# Reshaping a minibinder against MraZ

The surface we are looking at is a stretch of exposed strands with helices on either side. It belongs to MraZ, a transcriptional regulator from the Microgenomates group. Every structure and every verdict on binding here is computed, not measured.

Here is the target: MYLGTYYHTVEEKGRISLPVKFRAQLGKKPIMTRGLDGCLFIFSQAEWMDFSQGIEETTITKKTHRDFARLMANEATELEIDAQGRALVPEHLRALAKLSKNVVFAGSVNRVELWDRAMYHEYAEGLEKKAEDIAESIELPARKVGADDKRT

And here is our 91-residue starting binder: NRRPSRYNEVDIEIVALLNEALMAWYDDPDSAEAKRRMREALAEAEKAVRPHKRRAFDRIKRAIEKALAEGLNEEVAEELEDLIQEFPRAQ

Here is the predicted structure of the unmutated complex.
């Protein structure tokens, strides 16, 4: 189970050190691919197999689901872990997630997410505004409208 | 003062700095260079610590200094990582 938020830096040539807490569960050959909302997903081999099987069982009949499954699988790569426990993030995935020097690893229960730090905080700030709307919606007849409504 | 983050940007920079040094040290625990980098990171972070975060920072400092004296293994590295992770939220 992956939990917590870890602030790290991208080292020379796109190498990053994985959080110590996550290394045992990710294993020797984790899978990295395109994520949602502008991040990257990182799975152990077993977690990737479970995720891929779930996609196959639920998505094959809908074009949008098939298109997403293809994107993830086509962009999936096995991370190469060096002798110092660093992983090379492929250039195309770094570009896709707009990774700069400062990055964030976020535990997401059954996967790890890798974000550009600025993008992560922008996303998290947006969630904070939507959480107020969501909380009001859940608590009907609650009467508070969050600031996020002004953007739609 | 940083707009997109709930946490103070100085605290996040301290966390990132300490994590970078910790990861290098964990990868080669007996390395004199890695230990030196950890001491340098700790000193740099201490210069940046905001006054009301001093108590939280001192807990991390003591734990790192103990590990420098006694050695680093997986259990100790995870404990240090947990302390460092909590710094932005700590008082």
């Amino acid at each position: 189970m992956y939990l917590g938020t870890y602030y790290h830096t991208v080292e020379e040539k796109g190498r990053i050190s994985l959080p110590v807490k996550f290394r045992a569960q990710l294993g020797k050959k984790p899978i990295m691919t395109r994520g949602l909302d502008g991040c990257l997903f990182i799975f152990s081999q077993a977690e990737w197999m479970d995720f891929s099987q779930g996609i196959e069982e639920t998505t094959i009949t809908k074009k949008t689901h098939r298109d997403f499954a293809r994107l993830m699988a086509n962009e999936a790569t096995e991370l190469e872990i060096d002798a110092q426990g660093r992983a090379l993030v492929p250039e195309h995935l770094r570009a896709l997630a707009k990774l700069s020097k400062n990055v964030v690893f976020a535990g997401s229960v059954n996967r790890v997410e890798l974000w550009d730090r600025a993008m992560y905080h922008e996303y998290a700030e947006g969630l904070e505004k939507k959480a107020e709307d969501i909380a009001e919606s859940i608590e009907l007849p609650a009467r508070k409208v969050g600031a996020d409504d002004k953007r739609t | 003062n940083r707009r997109p983050s709930r946490y103070n940007e100085v605290d996040i920079e301290i966390v990132a700095l300490l994590n970078e040094a910790l990861m290098a040290w964990y990868d080669d625990p007996d390395s004199a260079e890695a230990k030196r980098r950890m001491r340098e990171a700790l000193a740099e972070a201490e210069k940046a610590v905001r006054p009301h975060k001093r108590r939280a920072f001192d807990r991390i400092k003591r734990a790192i200094e103990k590990a420098l004296a006694e050695g680093l293994n997986e259990e100790v590295a995870e404990e240090l990582e947990d302390l460092i992770q909590e710094f932005p939220r700590a008082q």

The binder's first helix lies across target Y7, H8 and R117, while its fourth meets Y6 and P19 through K21. Each round edits the best design so far, the parent.

## Round 1: E9T and E78D

Binder E9 forms a salt bridge with target R117, and E78 grazes target V20. Relative to the parent, predicted affinity is lowered.

D78 pairs with target K21, but T9 hardly reaches R117, and binder Q85 loses its hydrogen bond to target Y6. Those losses may outweigh the gains. We keep the parent.

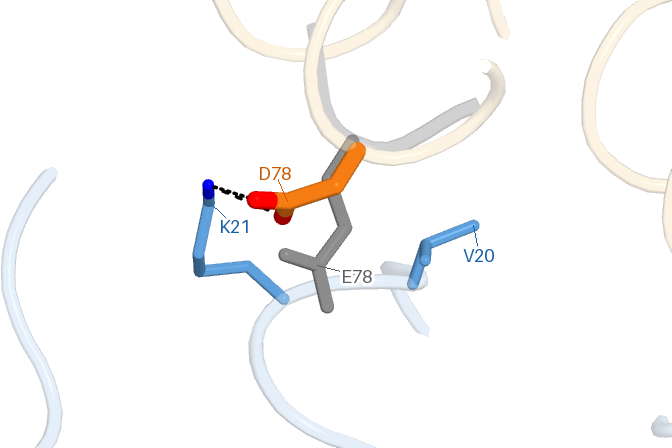
E78D beside target V20 and K21, with the old side chain gray, the new one orange and target residues blue. The close-ups each come from a single predicted structure, whose polar contacts are dashed; the text follows the consensus of the predictions, so the two can differ.

## Round 2: E9Q, Y26T and E81R

Binder E9 pairs with target R117, and Y26 rests on V20 and R23. Binder E81 lies against target Y6, P19 and V20, and hydrogen-bonds to the backbone of V20 and K21. As far as modelled binding goes, these edits are severely detrimental.

No reliable pose emerges, so we drop them. A carboxylate can accept hydrogen bonds from backbone amides and arginine's side chain cannot, which makes E81R one suspect.

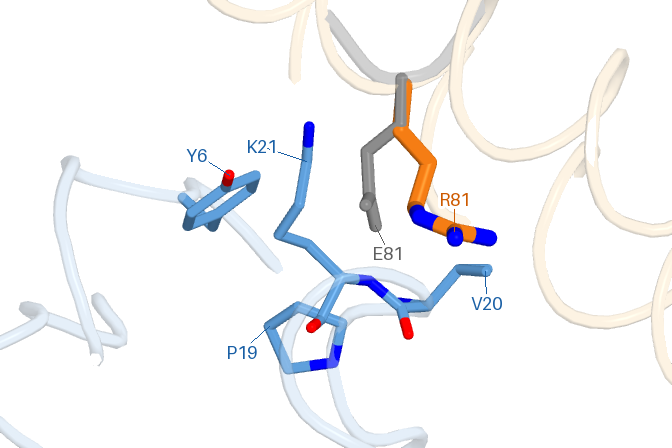
E81R overlaid on the earlier pose, near target Y6, P19, V20 and K21.

## Round 3: R3N and E78V

Binder R3, in the opening loop, has no lasting contact, and E78 grazes target V20. The predicted outcome is a gain of affinity.

N3 hydrogen-bonds to target E128 and the backbone of A124, and binder P4 now meets Y120 and H121. V78 settles against target K21, whose long hydrocarbon stem plausibly suits valine. Either edit could be responsible, and both enter the parent.

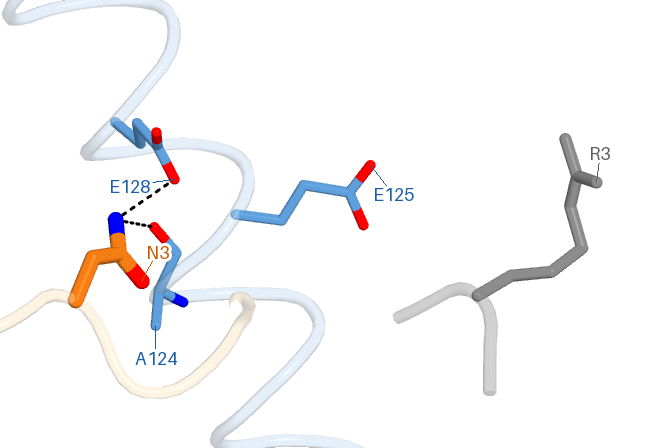
R3N near target A124, E125 and E128, with the old binder overlaid on the new pose.

## Round 4: Y7N, E9D and E81R

Binder Y7 touches the target's own Y7, E9 pairs with R117, and E81 holds the backbone of V20 and K21. Expected affinity is badly compromised.

We get no trustworthy pose. E81R is again a suspect, though losing a ring and shortening an acid could also matter. The parent stays.

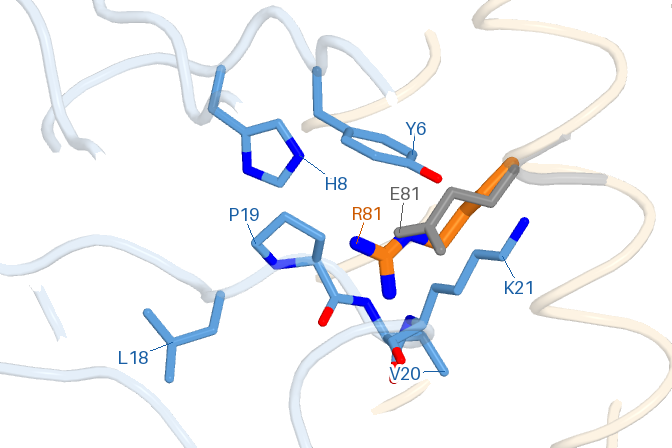
E81R overlaid on the earlier pose, among target Y6, H8 and L18 through K21.

## Round 5: S5K, E13D and E81W

Binder S5 touches target E125, E13 pairs with R117, and E81 sits at V20 and K21. Predicted affinity falls far below the parent's.

The binder cannot be placed with confidence, and we discard the edits. Tryptophan may crowd the glutamate's site, and the shorter D13 may struggle to reach R117.

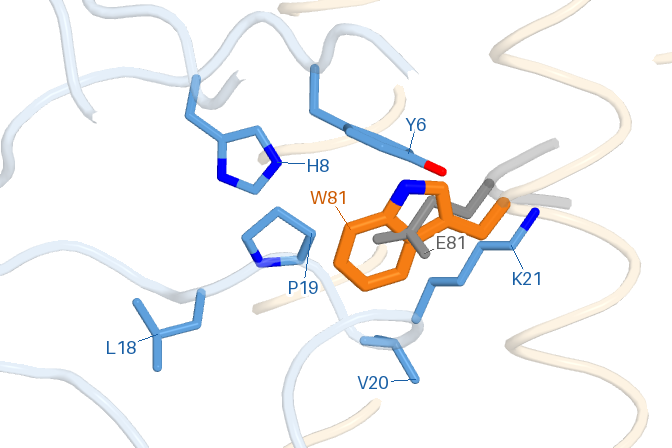
E81W overlaid on the earlier pose, among target Y6, H8 and L18 through K21.

## Round 6: V15T and E81A

Binder V15 leans on target Y7, and E81 makes its usual backbone bonds. For predicted binding, this pair is strongly detrimental.

The pose is again uncertain. Alanine is too small to crowd anything, so missing hydrogen bonds would better explain the results at 81, although V15T may contribute. Neither edit survives.

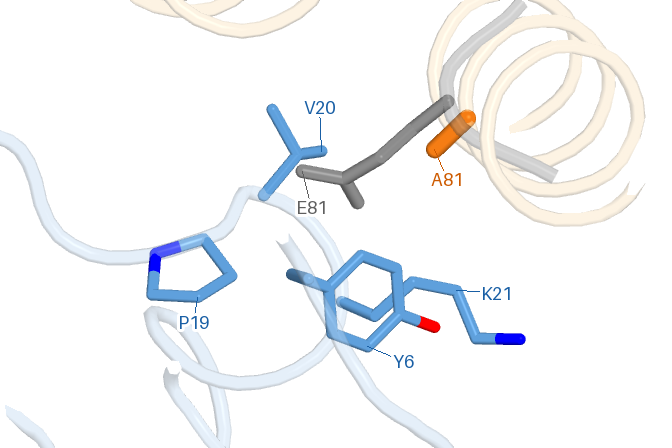
E81A beside target Y6, P19, V20 and K21.

## Round 7: A16L and N19M

Binder A16 touches target Y7, while N19 hydrogen-bonds to that residue's backbone and contacts H8. The computed outcome is a large gain of affinity.

L16 spreads across target Y7, H8 and T9, whereas M19 only brushes Y7 and H8. Binder D82 also gains a hydrogen bond to target Y6. Leucine covering more of the strand is an attractive explanation, but we cannot separate the edits. Both carry forward.

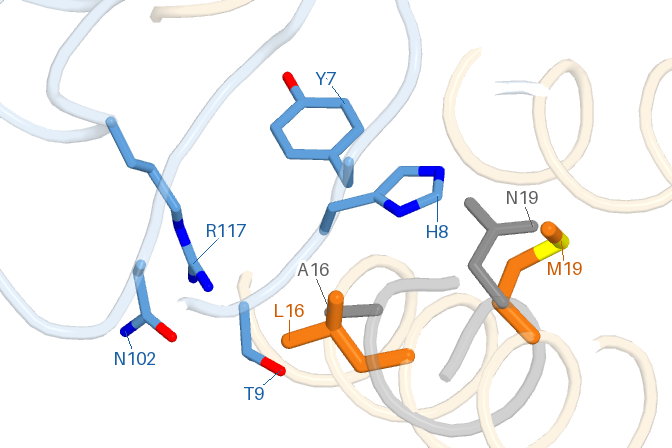
A16L and N19M with target Y7, H8, T9, N102 and R117.

## Round 8: Y26L, E70G and E79R

Binder Y26 rests on target V20, while E70 and E79 have no stable contacts. Predicted affinity is essentially unaltered.

L26 still covers V20, so the ring seems dispensable, and G70 and R79 stay off the target. Binder N3 loses its hydrogen bonds as binder Y7 finds target H121. We retain the parent.

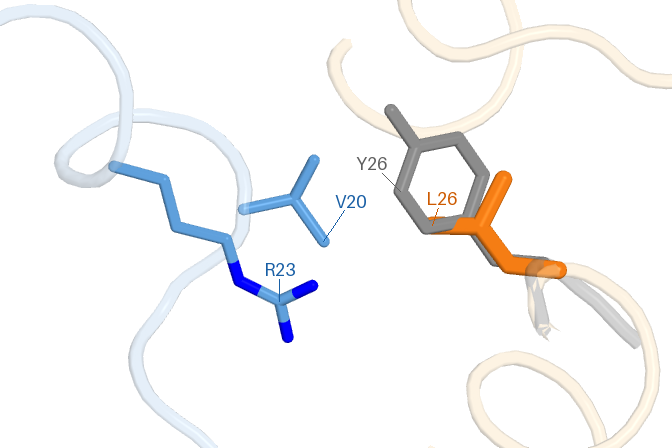
Y26L beside target V20 and R23.

## Round 9: P4N, Y26L and E70G

Binder P4 touches target Y120, Y26 touches V20, and E70 makes no lasting contact. Against the parent, modelled affinity is raised.

L26 keeps V20, and neither N4 nor G70 engages the target. Binder N3 lets go, but binder Y7 now lies on H121 and E125 and hydrogen-bonds to E128. Comparison with round 8 points toward P4N, perhaps because removing proline frees the loop, though E79R is also absent. This is our new parent.

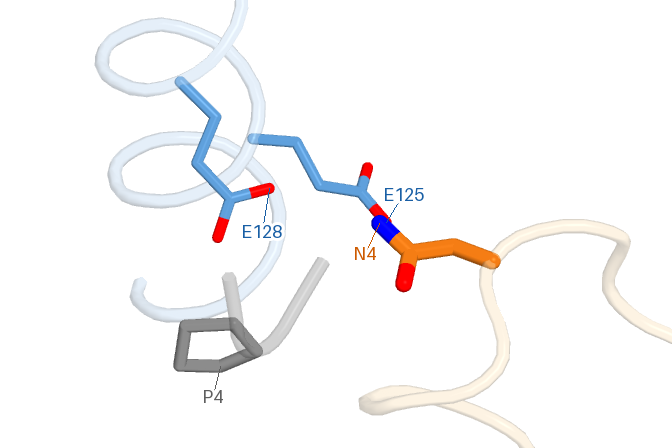
P4N near target E125 and E128, with the old binder overlaid on the new pose.

## Round 10: R2T and N4D

Neither binder R2 nor N4 holds on to the target. As far as predicted binding goes, the edits are neutral.

T2 and D4 remain just as detached, which probably explains why the added negative charge matters little. The parent stands.

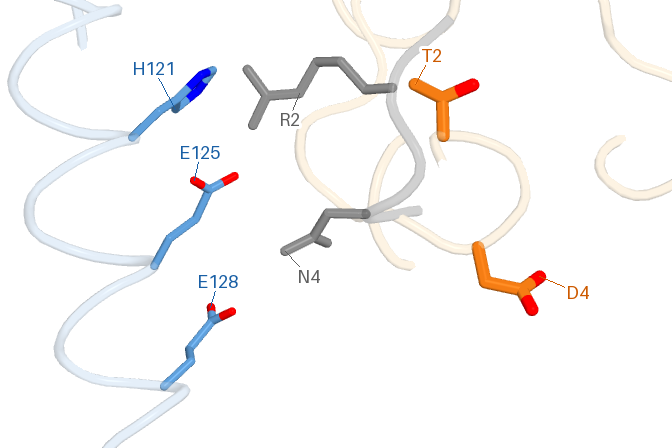
R2T and N4D with target H121, E125 and E128.

## Round 11: N1Q, N4L and Q85N

Binder N1 and N4 have no steady partners, while Q85 touches target Y6 and hydrogen-bonds to the backbone of target Y7. The prediction is a loss of affinity.

Q1 stays free, N85 preserves both interactions, and L4 reaches target E125. Binder Y7 loses its hydrogen bond to E128, but other contacts appear, so the cause is unclear. We set these edits aside.

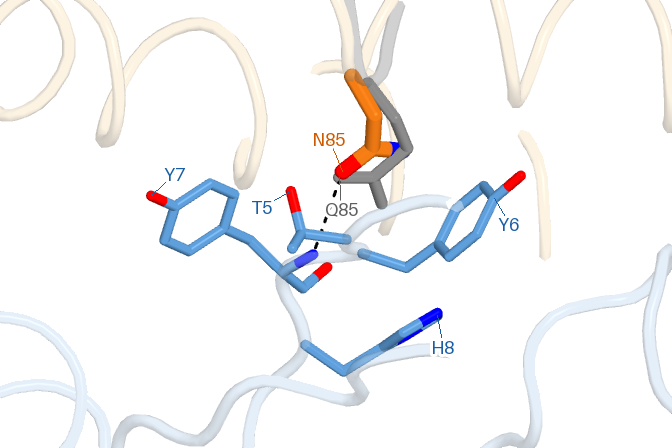
Q85N beside target T5, Y6, Y7 and H8.

## Round 12: L16M and M23F

Binder L16 covers target Y7, H8 and T9, and M23 contacts S17 and V20. Computed affinity is heavily compromised.

M16 shifts to target T9 and N102, leaving Y7 and H8, while F23 adds H8 to its contacts. Losing leucine's fit may be the cost, or the rigid ring may be awkward here. The parent remains.

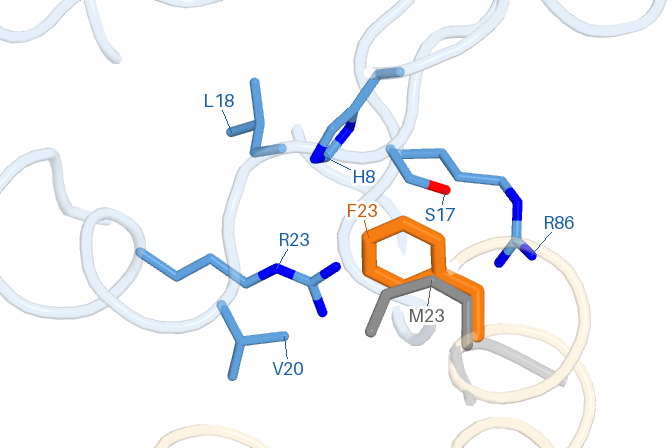
M23F among target H8, S17, L18, V20, R23 and R86.

## Round 13: V78Y and E81V

Binder V78 sits on target V20 and K21, and E81 bonds to their backbone. Expected affinity is sharply lowered.

There is no dependable pose to inspect. Valine cannot replace glutamate's hydrogen bonds, and tyrosine may be too bulky at 78. We keep neither.

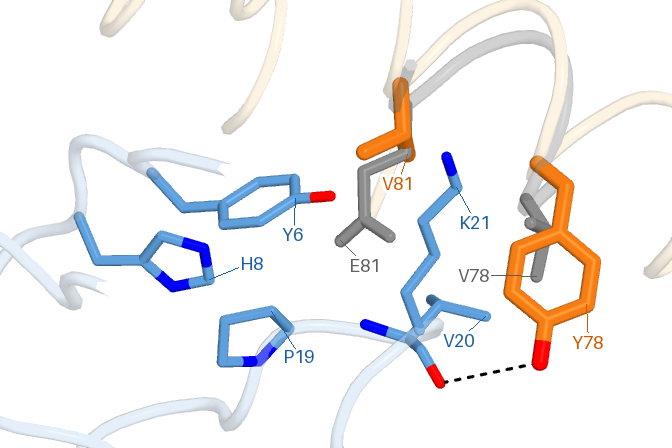
E81V and V78Y with target Y6, H8, P19, V20 and K21.

## Round 14: R2K, L16R and Q85L

Binder R2 is free, L16 covers target Y7 through T9, and Q85 meets Y6 and the backbone of target Y7. The set is predicted to be highly detrimental to binding.

No convincing pose appears. Plausibly, R16 puts a charge where nonpolar packing is needed, while L85 gives up a hydrogen bond. The parent is unchanged.

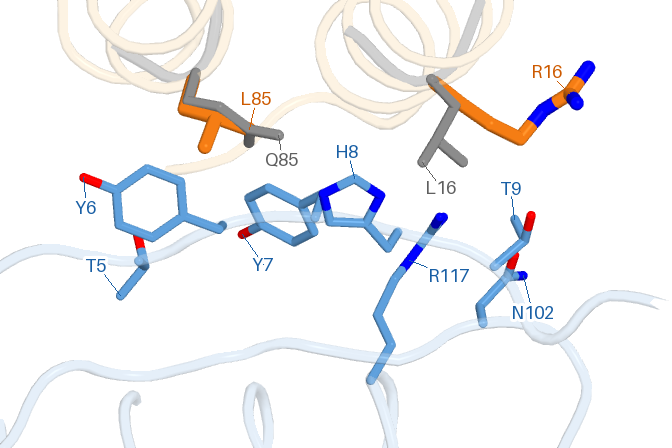
L16R and Q85L overlaid on the earlier pose, with target T5 through T9, N102 and R117.

## Round 15: V15W, M19W and E81F

Binder V15 skims target Y7, M19 skims Y7 and H8, and E81 holds the backbone of V20 and K21. We see a large predicted loss of affinity.

The placement is unreliable. The big rings may not fit, and phenylalanine lacks glutamate's hydrogen bonding. These edits are dropped.

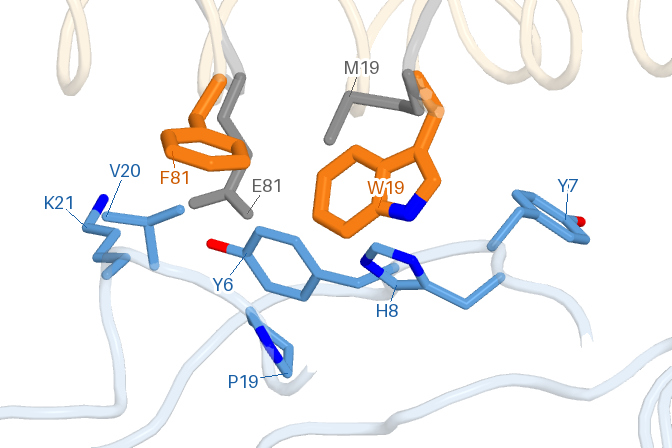
E81F and M19W overlaid on the earlier pose, with target Y6 through H8 and P19 through K21.

## The final design and what MraZ asks of a binder

The best design comes from round 9 and carries R3N, P4N, A16L, N19M, Y26L, E70G and E78V. Its modelled interface is confident, and it is predicted to bind far better than the start.

Its sequence is: NRNNSRYNEVDIEIVLLLMEALMAWLDDPDSAEAKRRMREALAEAEKAVRPHKRRAFDRIKRAIEKALAGGLNEEVAVELEDLIQEFPRAQ

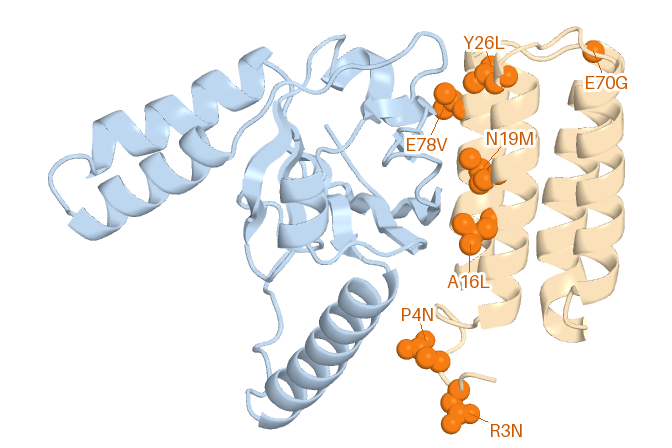
The final complex, with the target pale blue, the binder pale orange and side chains that differ from the start as orange spheres.

The predictions favor glutamate at binder position 81, bonded to the backbone of target V20 and K21. Every variant replacing it fares far worse, although each carries other edits too. They also favor leucine at 16 over target Y7, H8 and T9, and moderately sized nonpolar side chains at 23, 26 and 78 around V20.

Around that core, the favored design pairs binder E13, D27 and D82 with target R117, R86 and K21, and binder R6 with E128. Its Y7 lies along the target helix at H121 through E128, and its Q85 bonds to the backbone of target Y7.

On this evidence, avoid replacing E81 or L16, and be wary of adding large rings to the core: the predictions favor a close fit with the backbone hydrogen bonds at 81 intact.